# An antibody Fv against ribosomal protein uL18

A lysine juts from a strand of the target and forms a salt bridge with a glutamate of the antibody. Nearby, a phenylalanine and a tyrosine lend the target's strands an aromatic face. The target is large ribosomal subunit protein uL18 from Candidatus Berkelbacteria.

Target sequence: MTALERRMRIKTKLRHTVVGDAKRPRLTVFRSLNQVYAQLIDDATGKTLVAANSLKSSGSLSLKAKAVGTEIAKLAKDAKISTAVFDRAGFAYSGAVKALCEAAREAGLKI

Starting Fv: VH: EVKLEESGGGLVQPGGSMKLSCAASGFTFSDYKMNWVRQSPEKGLEWVAEILPKKHNYAIYYAESVKERFTILRDDSKSSVYLQMNSLRAEDTGIYYCSRDERDPGRPFGIPMAVWGAGTTVTVSS VL: DIQMTQSPTSLSASVGETVTITCRTSENVAGLLTWYQQKQGKSPQVLVYNTVFLVDGVPSRFSGSGSGTQYSLKINSLQPEDFGTYYCQHNYRYTYTFGGGTKLEIK

All structures and binding changes here are predicted by computer, with nothing measured in the lab. HC and LC mark the binder's heavy and light chains, and numbering runs sequentially along each chain.

## The heavy-chain loops and CDR-L3

The first candidate combines HC L52F and HC F109R. HC L52, in CDR-H2, rests against target T45, while HC F109, in CDR-H3, nestles among target T28, F30, Y37 and Q39. The predicted consequence for complex formation is a large loss against the starting design. No reliable pose emerges. A charged arginine plausibly fits poorly where a ring was sheltered, but this pair alone cannot assign the blame.

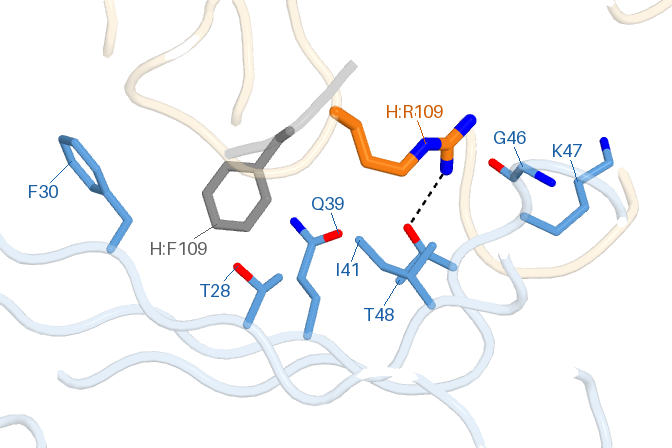
HC F109R near target T28, F30 and Q39, with the old side chain in gray, the new one in orange and target residues in blue. The close-ups each come from a single predicted structure, whose polar contacts are dashed; the text goes by what most predictions agree on, which may be fewer bonds.

LC Y94L changes a CDR-L3 residue whose backbone hydrogen-bonds to target K47. Against the starting design, predicted binding is about equivalent, and the swap is not kept. Leucine retains the hydrogen bond and lies against target K47 and L49. A bond made by the main chain probably depends little on the ring.

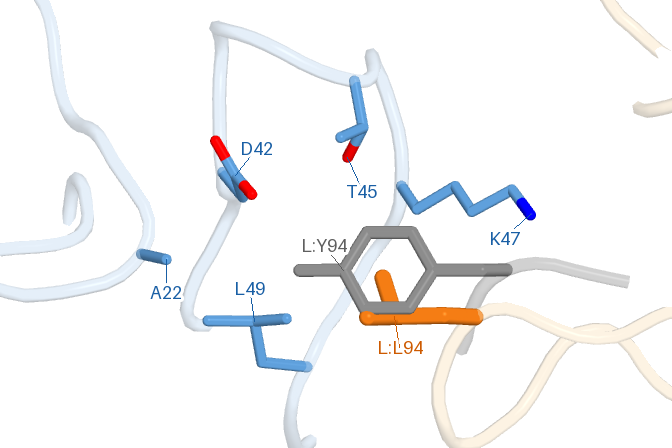
LC Y94L beside target T45, K47 and L49.

HC L52F now comes alone, replacing the leucine that touches target T45. This variant's modelled grip is about as tight as before, so the starting design stays. Phenylalanine also rests on target T45. Since the larger side chain is tolerated here, HC F109R is the likely cause of the first candidate's loss.

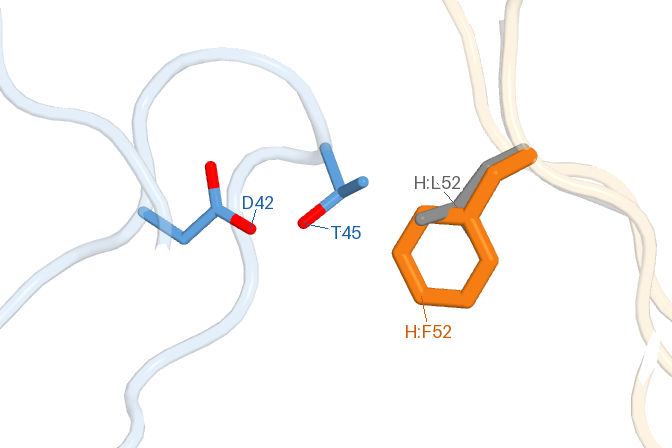
HC L52F near target D42 and T45, with the old binder laid onto the new pose.

## The target's strands, from F30 to L49

HC F109Y adds a hydroxyl to the ring that meets target T28, F30, Y37 and Q39, and LC Y92H alters a CDR-L3 tyrosine that grazes target T48 and L49. Following these swaps, predicted binding is sharply reduced. The complex cannot be placed with confidence. The hydroxyl may be crowded or lack a partner, though the histidine could also be responsible.

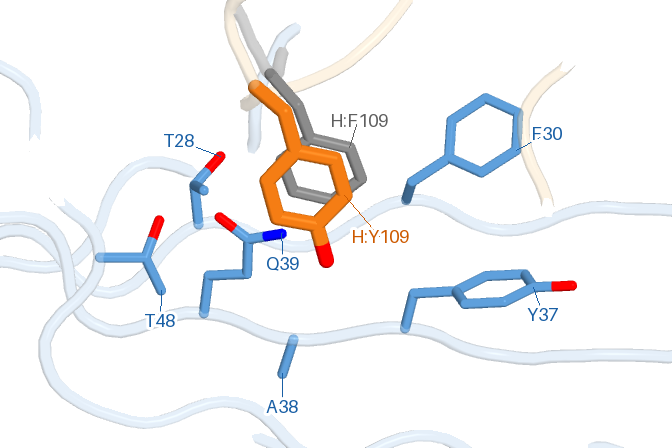
HC F109Y among target T28, F30, Y37 and Q39, with the variant laid onto the earlier design's pose.

The next candidate pairs HC F109S, at the same aromatic patch, with HC H56N. HC H56, in CDR-H2, hydrogen-bonds to the backbone of target D43 and A44 and leans on A44. Built into the starting design, the pair loosens predicted binding. Its pose is uncertain. Serine presumably leaves the patch uncovered, and asparagine may not reproduce the histidine's bonds.

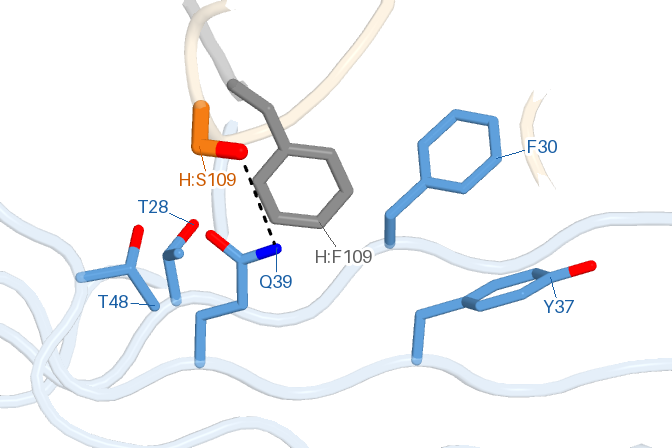
HC F109S facing target T28, F30, Y37 and Q39.

HC F109E and LC F53R, the latter in CDR-L2, replace rings that both touch target F30 and Y37. The pair impairs computed binding and yields no dependable pose. A likely reason is that charged groups are costly to strip of water and make poor substitutes for ring-to-ring packing.

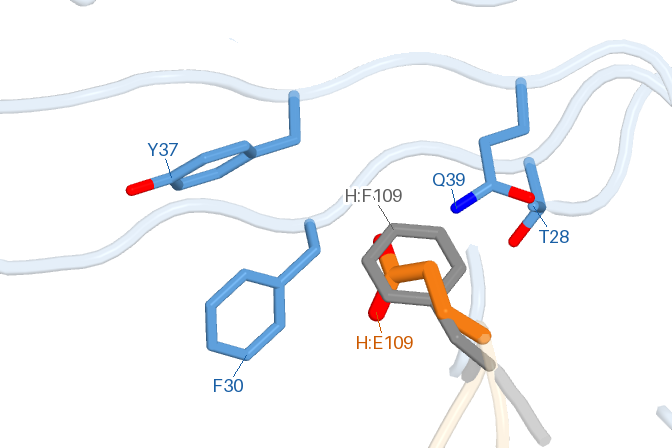
HC F109E with target T28, F30, Y37 and Q39.

HC F109V puts a small branched side chain in place of the ring at that patch, while LC Y94T changes the residue whose backbone bonds to target K47. The modelled consequence is a large loss of binding, with no trustworthy placement. Valine is hydrophobic but may be too short to span the patch. The threonine's share is unknown.

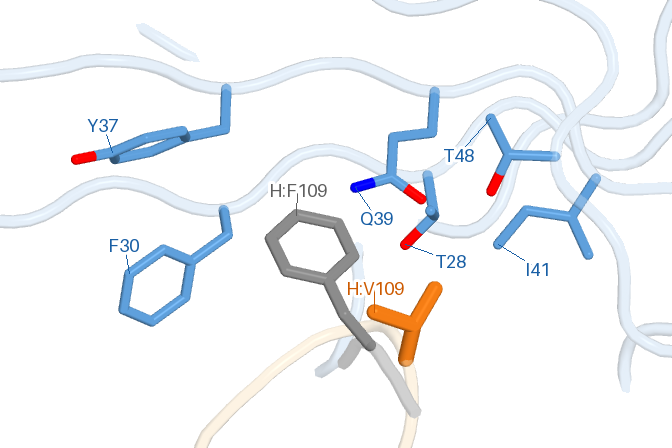
HC F109V near target T28, F30, Y37, Q39 and I41.

LC Y92D, alone, replaces the tyrosine that skims target T48 and L49. Against the starting design, predicted binding comes out worse. The new pose is unsettled, and such faint original contacts do not explain the drop. The ring may support CDR-L3, or a negative charge may be unwelcome beside target L49.

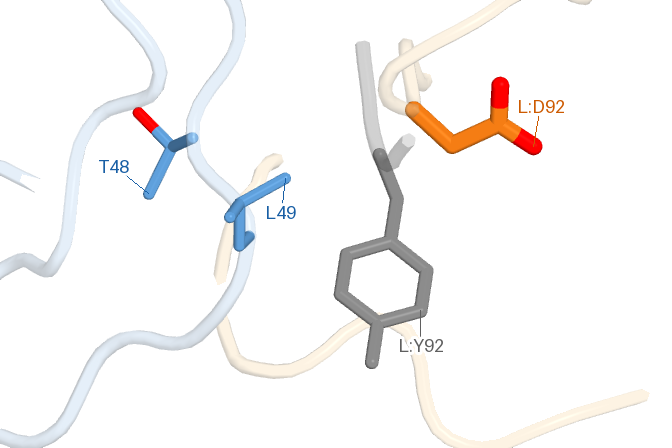
LC Y92D by target T48 and L49, with the variant laid onto the earlier design's pose.

LC L32D changes the CDR-L1 leucine that sits against target T48. This variant's predicted grip is far looser than before, and no convincing pose forms. Aspartate is not much smaller than leucine, so the likely trouble is a charge where nonpolar packing used to be.

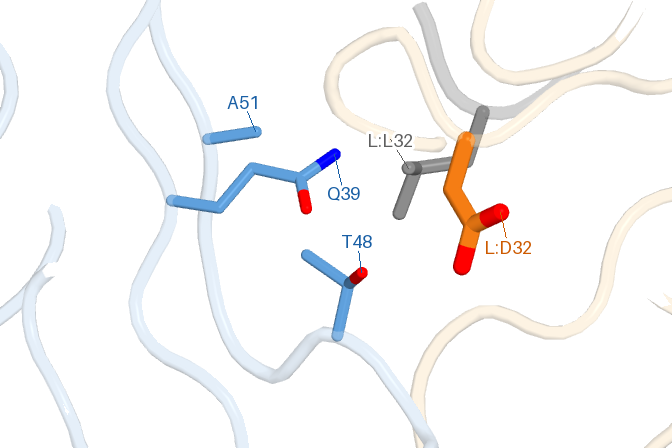
LC L32D beside target Q39, T48 and A51.

HC R107K and HC F109L both lie in CDR-H3. The arginine touches target F30, as does the phenylalanine, which also reaches target T28, Y37 and Q39. Following the swaps, computed binding is reduced and the pose is unreliable. Charge and hydrophobicity are conserved, which suggests that the flat shape of one or both original side chains matters.

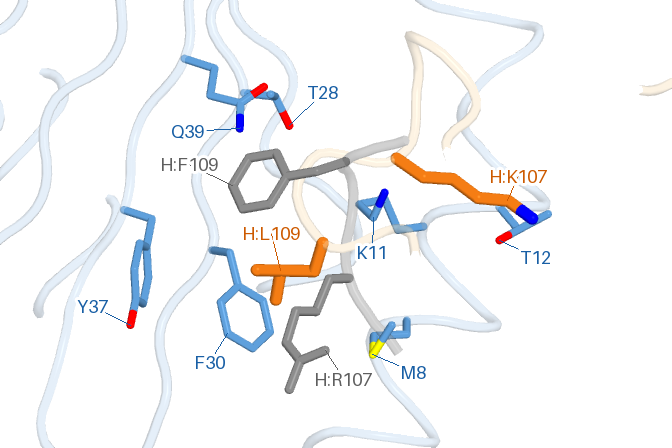
HC F109L and HC R107K with target M8, K11, T28, F30, Y37 and Q39.

HC F109Y returns at the aromatic patch, now with LC Y94R at the backbone contact to target K47. Placed in the starting design, they greatly loosen predicted binding. There is no firm pose to inspect. Both candidates with HC Y109 fare badly, casting suspicion on the hydroxyl, but here the arginine could also repel target K47.

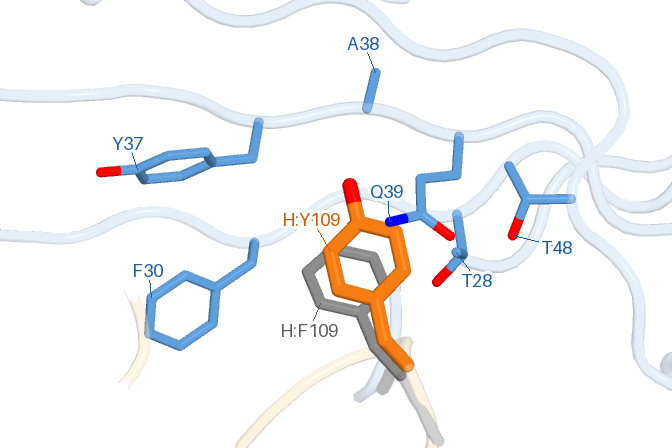
HC F109Y by target T28, F30, Y37 and Q39, with the variant laid onto the earlier design's pose.

## Around target K47, the adjoining loop and F30

LC Y96N shortens a CDR-L3 residue that only brushes target K47. The swap improves predicted binding, and this candidate becomes the best design so far. Asparagine makes no lasting target contact, but HC H56 now lies against target T45 and G46 and hydrogen-bonds to the G46 backbone. The benefit seems indirect: removing a bulky ring may let CDR-H2 settle closer.

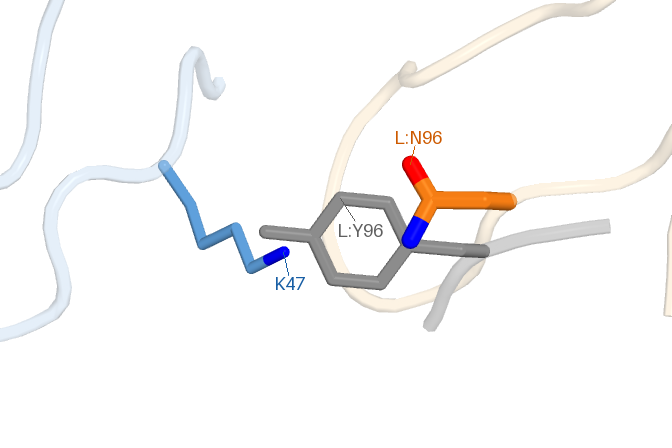
LC Y96N near target K47.

With LC N96 carried forward, the next candidate adds HC N57V and HC R107W. HC N57, in CDR-H2, hydrogen-bonds to the backbone of target A44, and HC R107 rests on target F30. The predicted consequence is a large loss, and the complex has no reliable geometry. Valine's side chain cannot hydrogen-bond and tryptophan may be too bulky, so either swap could be at fault.

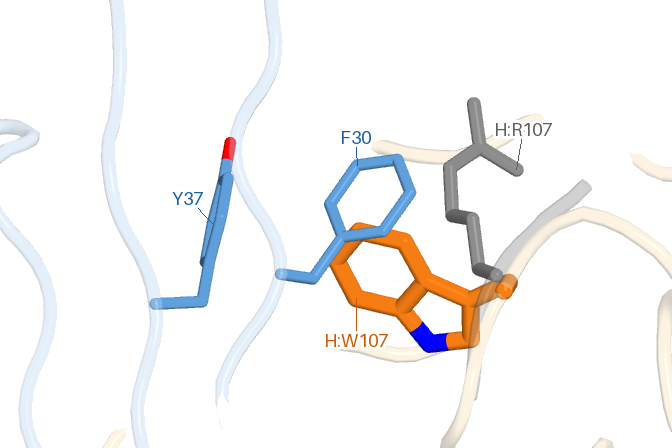
HC R107W beside target F30 and Y37.

LC F53W enlarges the ring against target F30 and Y37. It comes with LC Y92L, replacing a tyrosine that by now hydrogen-bonds to the backbone of target L49 and touches target V50. Against the best design so far, modelled binding is worse.

Tryptophan keeps the ring contacts and adds a hydrogen bond to target Y37, and LC L32 reaches target A51. However, LC L92 only grazes target T48 and L49, LC V52 leaves target Y37, and HC H56 and N57 lose their bonds to the backbone of target G46 and A44, respectively. These scattered losses probably outweigh the local gains.

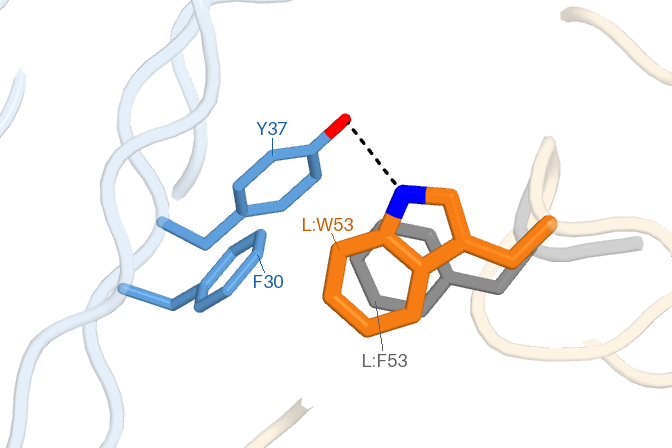
LC F53W with target F30 and Y37.

## CDR-H2 and the helix beside CDR-H3

HC L52I reshapes the leucine on target T45, and HC G106T gives a side chain to a CDR-H3 glycine that scarcely meets target F30. This variant's predicted grip is tighter than before, and both swaps are carried forward.

Isoleucine stays on target T45, while threonine lightly brushes target L4, R7, M8, K11 and F30. Framework residue HC Y61 picks up contact with target T45, and LC R93 with target L49, while HC H56 gives up its contacts with target T45 and G46. The β-branched side chains may steady their loops, but neither swap can be credited alone.

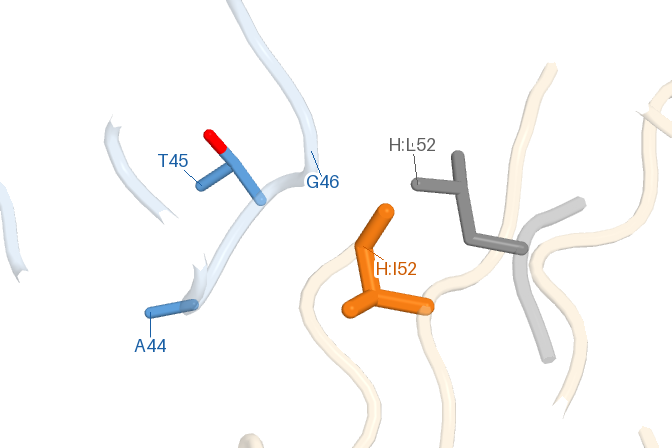
HC L52I next to target A44, T45 and G46.

HC P105D and HC T106D place neighbouring aspartates in CDR-H3. The proline has only glancing contact with target M8 and K11, and the threonine has the light contacts just described. Following the swaps, predicted binding is enhanced, making this the best design so far.

HC D105 skims target M8, K11 and T12, and HC D106 skims target M8. LC N50 gains a hydrogen bond to target Q39, while HC R107 comes off target F30 and HC P108 off target A89. Neither new aspartate forms a salt bridge, so direct contacts explain little. A more acidic loop may suit this lysine- and arginine-rich stretch of the target, or losing proline may let the loop reshape.

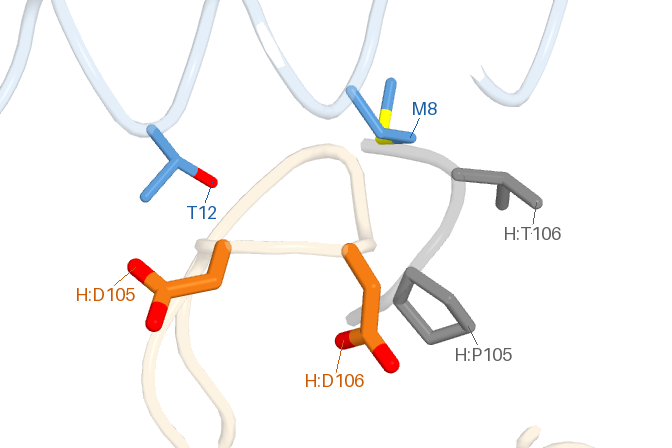
HC P105D and HC T106D near target M8 and T12, with the old binder laid onto the new pose.

## CDR-H1 and CDR-L1

HC K33Y replaces a CDR-H1 lysine that sits close to the like charge of target K47, and LC G31N changes a CDR-L1 glycine with no steady target contact. Introduced into the best design so far, the pair greatly loosens predicted binding and is dropped.

Tyrosine touches target G46 and bonds to its backbone, and asparagine grazes target A51, A52 and N53, but the pose shifts. HC H56 moves from target A44 to T45 and G46, and HC N57 bonds to the backbone of target A44. HC D104 and R107 lose their backbone hydrogen bonds to target K11. Disturbing CDR-H3 at the helix probably costs more than relieving the repulsion saves, though which swap drives the shift is unclear.

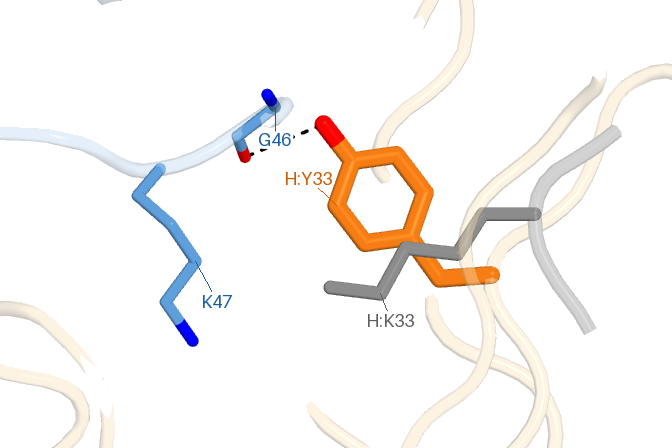
HC K33Y beside target G46 and K47.

## The whole interface

The overall best design carries LC Y96N, HC L52I, HC P105D and HC G106D, the last reached by way of threonine. Its predicted binding is far better than that of the starting design, and its interface is modelled with confidence.

Final Fv: VH: EVKLEESGGGLVQPGGSMKLSCAASGFTFSDYKMNWVRQSPEKGLEWVAEIIPKKHNYAIYYAESVKERFTILRDDSKSSVYLQMNSLRAEDTGIYYCSRDERDDDRPFGIPMAVWGAGTTVTVSS VL: DIQMTQSPTSLSASVGETVTITCRTSENVAGLLTWYQQKQGKSPQVLVYNTVFLVDGVPSRFSGSGSGTQYSLKINSLQPEDFGTYYCQHNYRYTNTFGGGTKLEIK

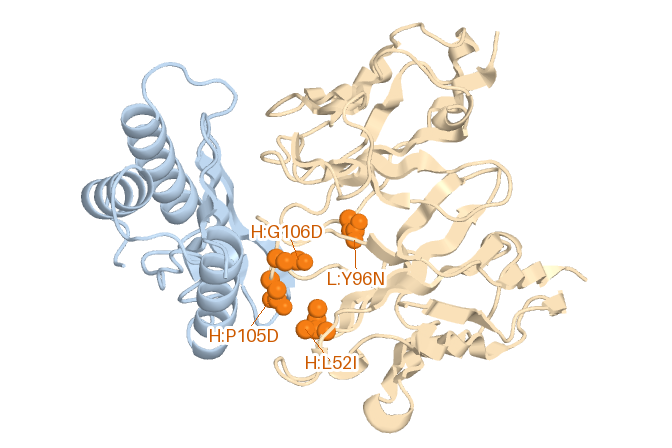
The whole final complex, with the target in pale blue, the binder in pale orange and side chains that differ from the start as orange spheres.

The predictions favor flat, nonpolar rings on the target's aromatic face: HC F109 across target T28, F30, Y37 and Q39, and LC F53 against target F30 and Y37, flanked by HC P108 and LC V52. Every candidate replacing either phenylalanine loses predicted binding, although each also carries a second swap. Along the strand bearing target K47, they favor nonpolar LC L32 on target T48 and aromatic LC Y92 on target L49 and V50, with LC R93 bonding to the target backbone.

Polar contacts surround this core in the final model. Acidic HC E50 pairs with target K47, HC H56 bonds to the backbone of target D43, and LC N50 bonds to target Q39. HC D104 forms salt bridges with target R15 and R26, and the backbones of HC D104 and R107 hold target K11. HC E50, HC D104 and LC N50 are never swapped, so their value is inferred from the structure.

There is room for different hydrophobic side chains at HC 52 and for leucine at LC 94. The predictions favor asparagine over tyrosine at LC 96, and aspartates together at HC 105 and 106. They argue against aspartate at LC 32 or LC 92 and, less directly, against charged, smaller or hydroxyl-bearing replacements for HC F109 and against new contacts that come at the expense of CDR-H3's hold on target K11.